# Designing a minibinder for an SCP2 domain-containing protein

The target is a bacterial SCP2 domain-containing protein.

Target sequence: MTNSATMCNVDDLAFYQELADLMNAHPETYEGLGEVDLTLGVVLTGTGGDDLRIRLRFEDLGCTGVAPLGDGEEADCDCWLTGDIGAWSEMFDDIVANGRATGRSTVNSLTLVGDRIRARGDDPMGVDRFFRFNQTIQQFLDGAAQLAPAPA

Starting binder: PTIRERIEAFGEEVRAYAKIDPELARNFLWIVEVGLEMIDDGDPLEELEEMLERAKEHFEIRRALFAAAQ

Folding the sequences together gives this model.
């Protein structure tokens, strides 16, 4: 609780639940981005242990589910983002420092340059769905700025 | 043309698509804005070229799927 002064625990399911709680507390910030119907997988590799696999369920203007995924279960999602924890950490560090992801640290840049995070789906429509909802995904992840320690 | 001119030209192409699929167009225009941010940050040309090329590929896949549904 008071140890929120540490950098984001990006390999911890609880961190993503905090992001979901924040989105659900402020649906008005998502109204301009539109309603979403998306089950998104997030896979962090290179953690030094088992990969972290997370299911995020987006409905309307909220994140209605955060749950662990077993090995391979990300393929049951509409699409999934997979990448090394270093790439994810770069994005979240930028979010905390600047209030939002910027430039090369955005989920867009990370998925389009050098395959640092890969957007995957079972067919072409899965990857297209990521691009369709990528602003909502980034806004959700940008919530980490509000979870950072209070004194700058 | 410069990388900035190429990214801006892609932005015009996406903007013309907005009447067909305004949500997708907004997302690809955001990718254009990210590219312009990368330029202002002094990011390497080869990264900007890769980003633009792959963004165009995904945009064309979407347009092709729409055309096939006609």
């Amino acid at each position: 609780m008071t140890n929120s002064a540490t950098m984001c625990n990006v390999d911890d399911l609880a961190f993503y639940q905090e992001l979901a709680d924040l989105m659900n507390a402020h649906p008005e910030t998502y109204e301009g981005l539109g309603e979403v119907d998306l089950t998104l997988g997030v896979v962090l590799t290179g953690t030094g242990g088992d990969d972290l696999r997370i299911r995020l369920r987006f409905e309307d203007l909220g994140c209605t589910g955060v749950a662990p995924l077993g090995d391979g279960e990300e393929a049951d999602c509409d699409c999934w983002l997979t990448g090394d924890i270093g790439a994810w950490s770069e994005m979240f560090d930028d979010i905390v420092a600047n209030g939002r992801a910027t430039g090369r640290s955005t989920v867009n840049s990370l998925t389009l340059v050098g395959d640092r995070i890969r957007a995957r789906g079972d067919d072409p429509m899965g990857v297209d769905r990521f691009f369709r909802f990528n602003q909502t995904i980034q806004q959700f992840l940008d919530g980490a700025a509000q979870l950072a320690p209070a004194p700058a | 043309p410069t990388i900035r001119e190429r990214i801006e030209a892609f932005g015009e192409e996406v903007r013309a698509y907005a009447k067909i699929d305004p949500e997708l167009a907004r997302n690809f225009l955001w990718i254009v804005e990210v590219g312009l941010e990368m330029i202002d940050d002094g990011d390497p040309l080869e990264e900007l070229e890769e980003m633009l090329e792959r963004a165009k590929e995904h945009f064309e896949i979407r347009r092709a799927l729409f055309a096939a549904a006609q």

All structures and binding outcomes here are computed rather than measured.

## Helix 2 and the following loop

In the starting binder, our first template, Asn27 hydrogen-bonds to the backbone of target Arg132, and Trp30 rests against target Asn108, Asn134, Gln135 and Gln138. Does the N27R+W30H mutant gain or lose affinity?

Prediction: It loses a great deal. No reliable bound structure emerges, and the two mutations' effects cannot be separated.

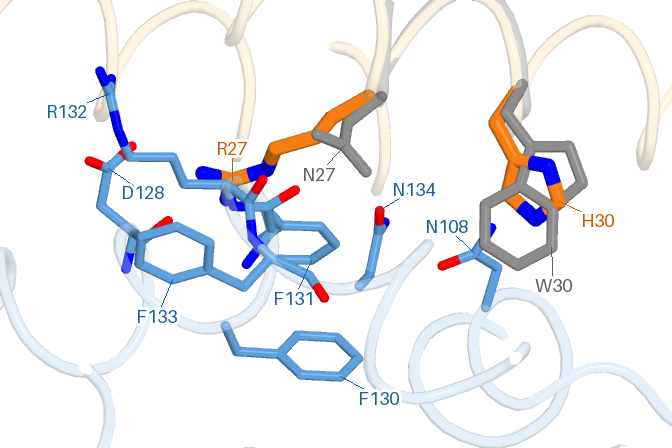
N27R+W30H overlaid on the template's pose near target Asn108, Arg132 and Asn134, with old side chains gray, new ones orange and target residues blue. Throughout, dashed lines are the polar contacts of just the one model drawn; the text goes by what most predictions agree on, which may be fewer bonds.

Is W30F alone, at that same polar patch, bad news for binding?

Prediction: No, binding rises. Phe30 keeps the tryptophan's partners, and the backbone of binder Asn27 gains a hydrogen bond to target Asn134. The smaller ring may fit more comfortably. This mutant becomes the template.

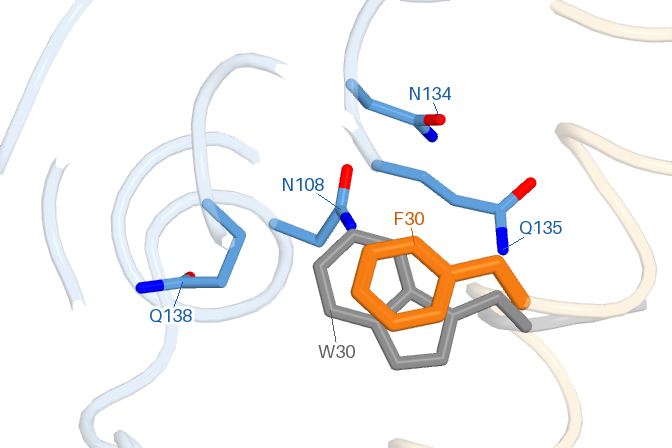
W30F beside target Asn108, Asn134, Gln135 and Gln138.

Binder Glu23 grazes target Arg132, while Asp43, in the binder's loop, forms a salt bridge with target Arg104. Does E23F+D43L damage binding?

Prediction: It does, severely. Phe23 hardly reaches the target, and Leu43 touches Arg104 without pairing with its charge. Removing acids near arginines may explain the loss.

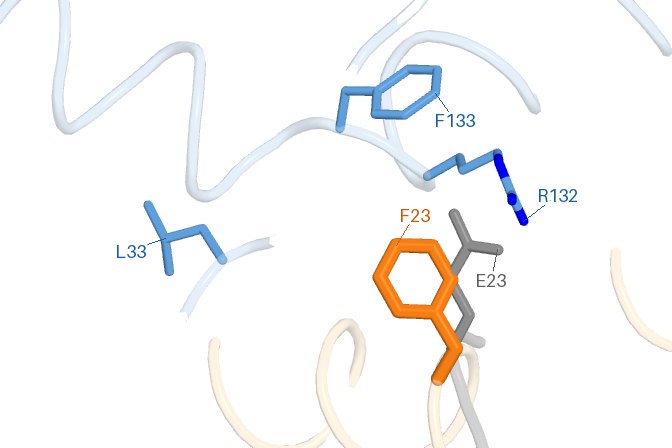
E23F near target Leu33, Arg132 and Phe133.

Like Asp43, binder Arg62 on helix 3 makes a salt bridge, in its case to target Asp128. Might D43Y+R62I bind more poorly?

Prediction: Yes, much poorer binding is expected. Tyr43 hydrogen-bonds to the backbone of target Arg104 and Ile62 still meets Asp128, but both salt bridges vanish, a plausible cost.

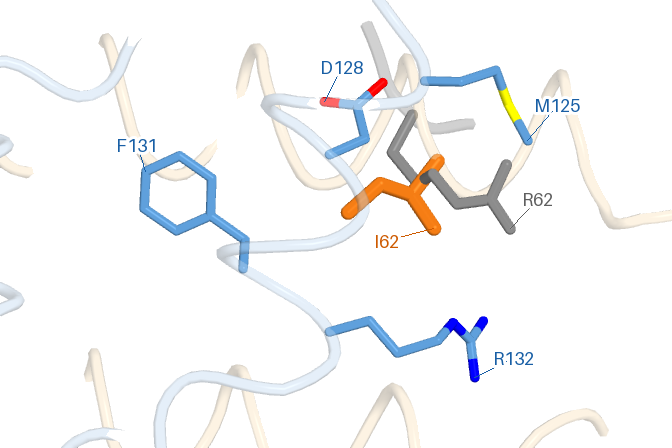
R62I near target Asp128, Phe131 and Arg132.

Binder Phe30 covers the polar patch, and Val34, a turn along, touches target Gly103 and Thr106. How does F30T+V34L stack up against the template?

Prediction: Behind it. The binder shifts, with Thr30 hydrogen-bonding to target Asn108, Leu34 meeting target Arg104, and Asn27 leaving target Arg132. Threonine probably cannot replace the ring's broad contact, though either mutation could contribute.

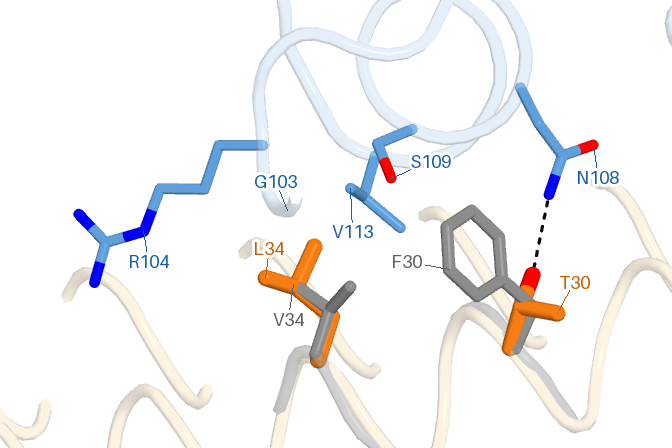
F30T+V34L near target Arg104 and Asn108, with the old binder overlaid on the new pose.

Binder Phe28 leans against target Phe131. True or false: F28L would cost some binding.

Prediction: True, and the loss is large. No dependable pose is found, so contacts cannot say why. The ring may support the interface or the binder's own fold.

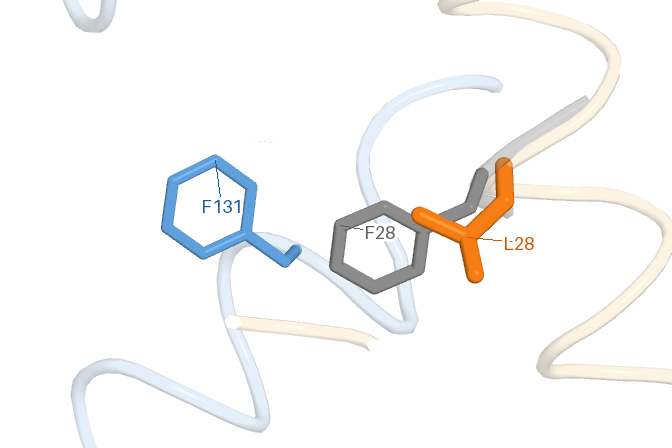
F28L beside target Phe131.

## Along helix 3

Binder Glu47 pairs with target Arg104 and touches Val113, while binder His58 meets target Phe131. Does E47W+H58M gain or lose affinity?

Prediction: It loses heavily. Both new side chains keep the same neighbors, but the salt bridge disappears, as does binder Asn27's bond to target Asn134. Tryptophan's bulk, the lost charge or the lost histidine ring could be responsible.

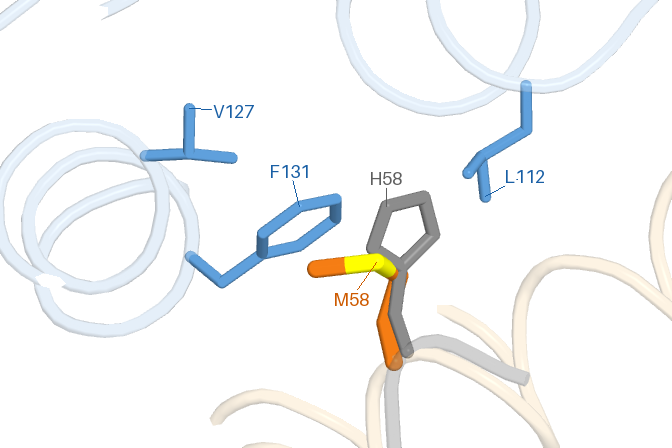
H58M near target Leu112, Val127 and Phe131.

Binder Leu36 has no lasting target contact, whereas Glu50 touches target Val113 and hydrogen-bonds to the Gly114 backbone. Is L36R+E50Q bad news?

Prediction: Yes, binding suffers. Gln50 keeps those interactions and Arg36 finds no stable partner, so contacts do not explain it. A more positive binder may suit this arginine-rich site less well.

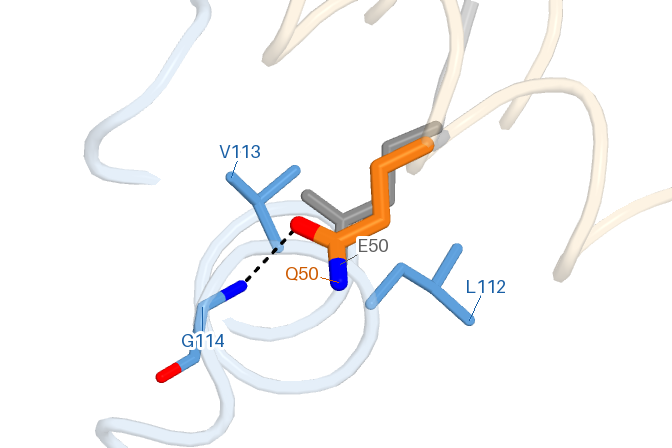
E50Q beside target Leu112, Val113 and Gly114.

Binder Arg62 pairs with target Asp128 but also lies near the like charge of target Arg132. Does R62K damage binding?

Prediction: It does, badly. Lys62 keeps the salt bridge and adds a hydrogen bond to the Asp128 backbone, while binder Asn27 loses its bond to target Asn134. These small changes do not readily explain so large a drop.

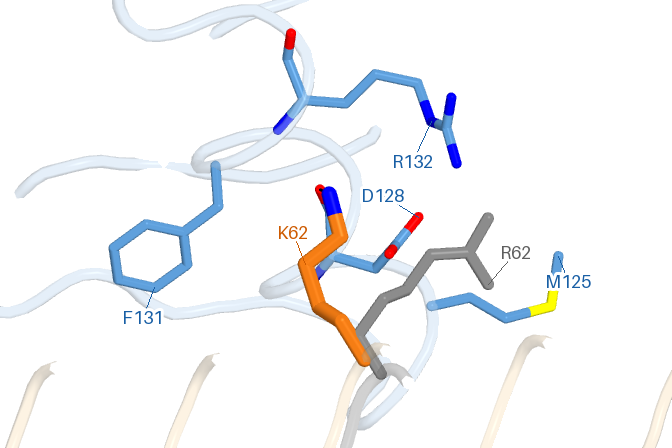
R62K near target Asp128, Phe131 and Arg132.

## Around the target's polar patch

Binder Phe30 sits on the patch, and Leu65 touches target Pro124 and Met125. Might F30Y+L65P bind more poorly?

Prediction: No, binding should be similar, and the template stays. Tyr30 keeps only target Gln135 and Gln138, and Pro65 makes no lasting contact. New hydrogen bonds from binder Asn27 to the backbone of target Asn134 and Gln135 may compensate.

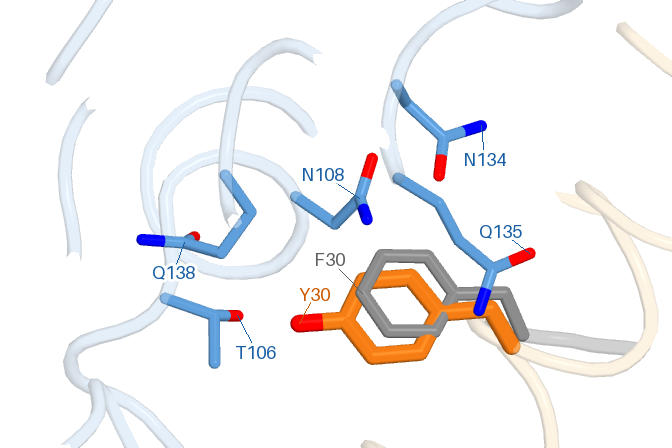
F30Y near target Asn108, Gln135 and Gln138.

Binder Asn27 hydrogen-bonds with target Arg132 and Asn134, and binder Glu47 pairs with target Arg104. How does N27L+E47V compare with the template?

Prediction: Far behind it. The model cannot place this mutant reliably. Neither new side chain can hydrogen-bond, which may matter against such polar partners.

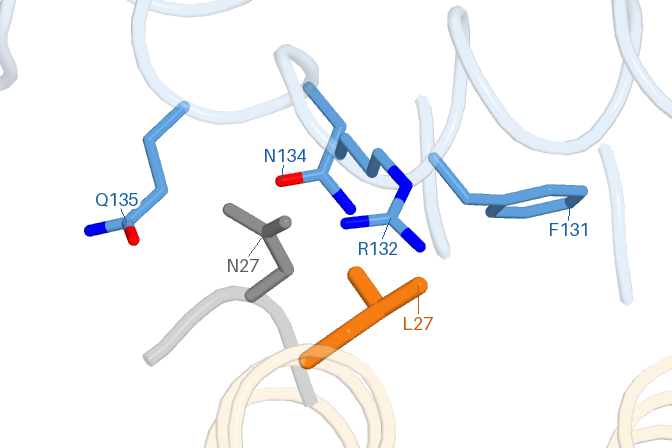
N27L near target Phe131, Arg132 and Asn134.

Binder Asn27 also touches target Phe131, beside the patch under binder Phe30. True or false: N27Q+F30S would cost some binding.

Prediction: True, binding drops. The binder repositions, with Gln27 bonding to target Asn108 and Phe131, Ser30 only brushing Asn108, and binder Ile31 leaving both. The earlier Thr30 mutant also shifted, suggesting that a ring here helps hold the pose.

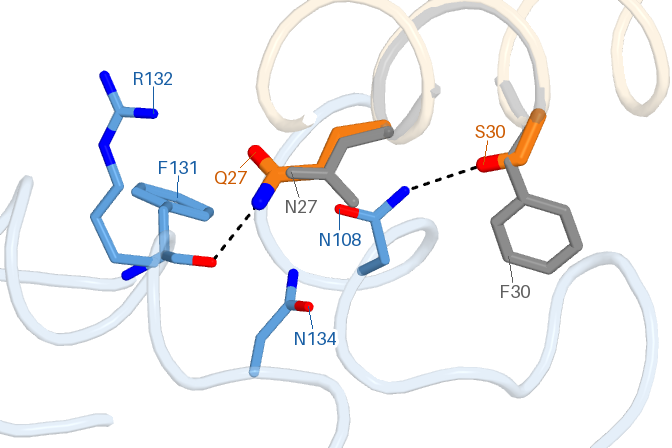
N27Q+F30S near target Asn108 and Phe131, with the old binder overlaid on the new pose.

## The target surface from Gly103 to Val113

Binder Leu24 makes no consistent target contact, while Glu47 reaches target Arg104 and Val113. Does L24A+E47D gain or lose affinity?

Prediction: It gains a great deal. Yet Asp47 touches only Val113, giving up the salt bridge, and binder Phe28 leaves target Phe131. Ala24 adds no contact, so the gain is unexplained. Both mutations join W30F in the template.

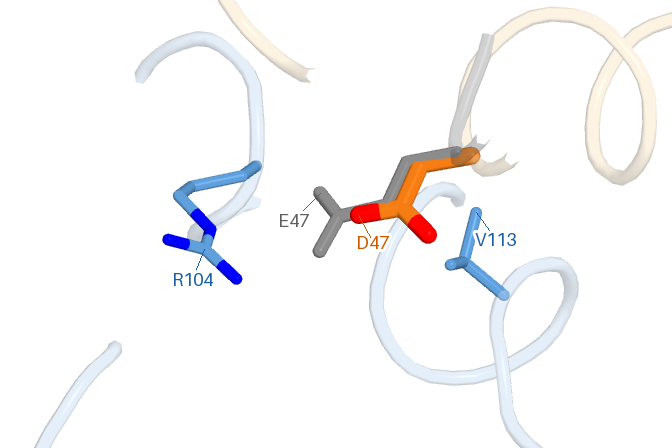
E47D near target Arg104 and Val113.

Binder Val34 lies against target Gly103 and Thr106, and binder Met51 against target Leu112 and Val113. Is V34N+M51F bad news for binding?

Prediction: No, good news: binding rises. Asn34 hydrogen-bonds to target Thr106 and Asn108, while Phe51 keeps the methionine's partners and adds target Ser109. Better polar pairing, fuller hydrophobic packing or both may help. The template takes both mutations.

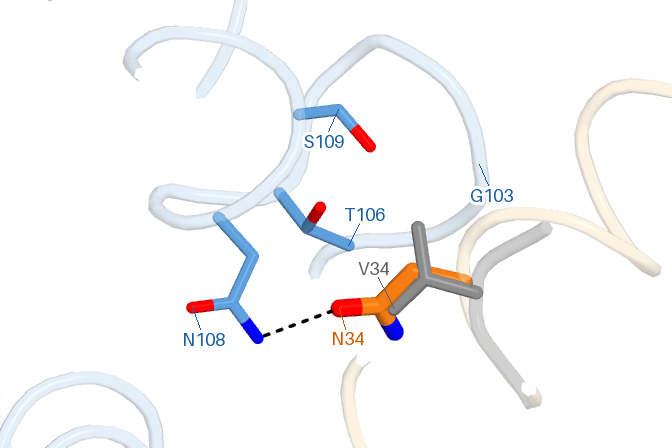
V34N near target Gly103, Thr106 and Asn108.

Binder Met38 touches target Gly103 and Arg104, the salt-bridge partner of binder Asp43. Does M38L+D43W damage binding?

Prediction: It does, greatly. Leu38 additionally reaches target Ser109 and Trp43 reaches target Val113, but the salt bridge is gone. Every mutant lacking Asp43 fares far worse, which suggests its charge matters, although each carries a second mutation.

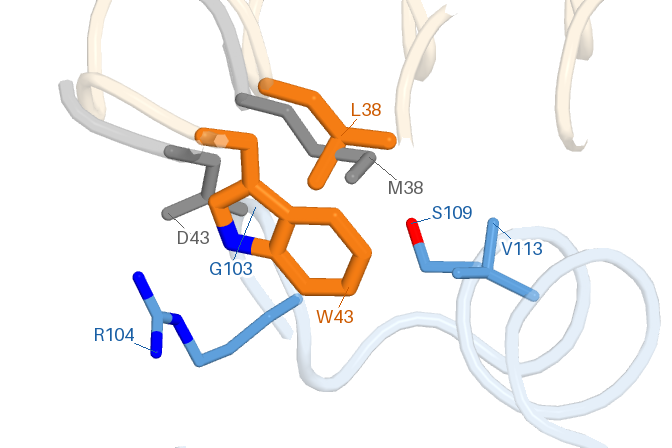
M38L+D43W near target Gly103, Arg104, Ser109 and Val113.

Binder Phe51 covers target Ser109, Leu112 and Val113, and binder Arg62 touches target Asp128 and Arg132. Might F51Y+R62G bind more poorly?

Prediction: No, binding should be about level, and the template stays. Tyr51 keeps the same partners, while Gly62 scarcely meets Asp128. Binder Asp21 and Glu23 now form salt bridges with target Arg132, perhaps offsetting the one lost.

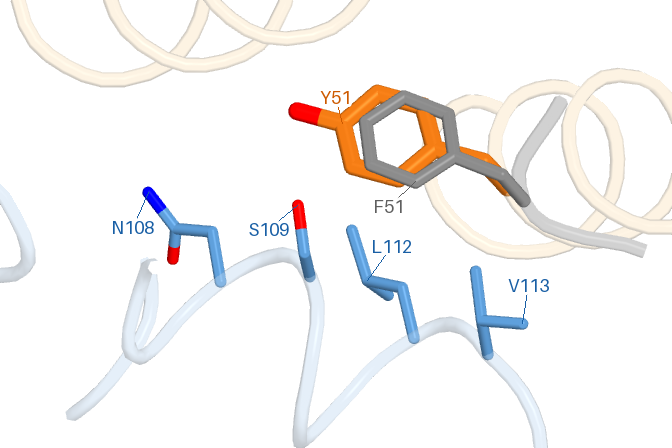
F51Y beside target Ser109, Leu112 and Val113.

## The whole interface

The best design carries L24A+W30F+V34N+E47D+M51F and is predicted to bind far better than the starting binder.

Final binder: PTIRERIEAFGEEVRAYAKIDPEAARNFLFIVENGLEMIDDGDPLEDLEEFLERAKEHFEIRRALFAAAQ

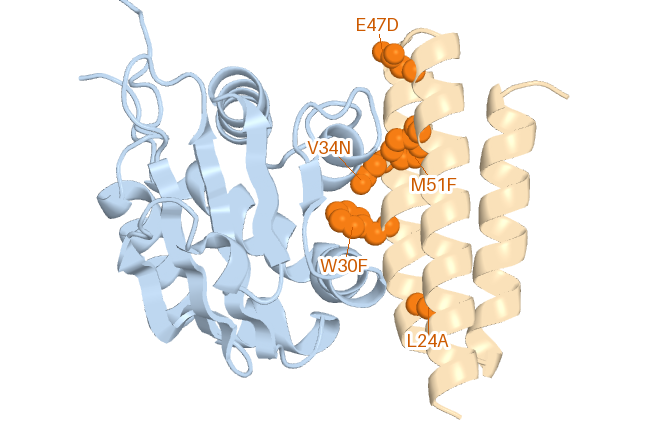
The final complex, with the target pale blue, the binder pale orange and the mutated side chains as orange spheres.

On binder helix 2, the predictions favor Asn27 for hydrogen bonding to the target backbone, and phenylalanine over tryptophan at 30, where tyrosine also seems tolerated. They favor keeping Phe28, even though it ends up without a target contact. Polar Asn34 facing target Thr106 and Asn108, with aromatic Phe51 over target Leu112 and Val113, is supported only as a pair, as is small Ala24 with acidic Asp47.

The favored design also matches charges: binder Glu37 and Asp43 meet target Arg100 and Arg104, while binder Arg54 and Arg62 meet target Asp115 and Asp128, though positions 37 and 54 are never varied.

The predictions argue against leucine at binder position 28 and lysine at 62. Less certainly, because the evidence comes from paired mutations, they disfavor replacing Asn27, small polar residues at 30, hydrophobic residues at 43 or 47, and added positive charge.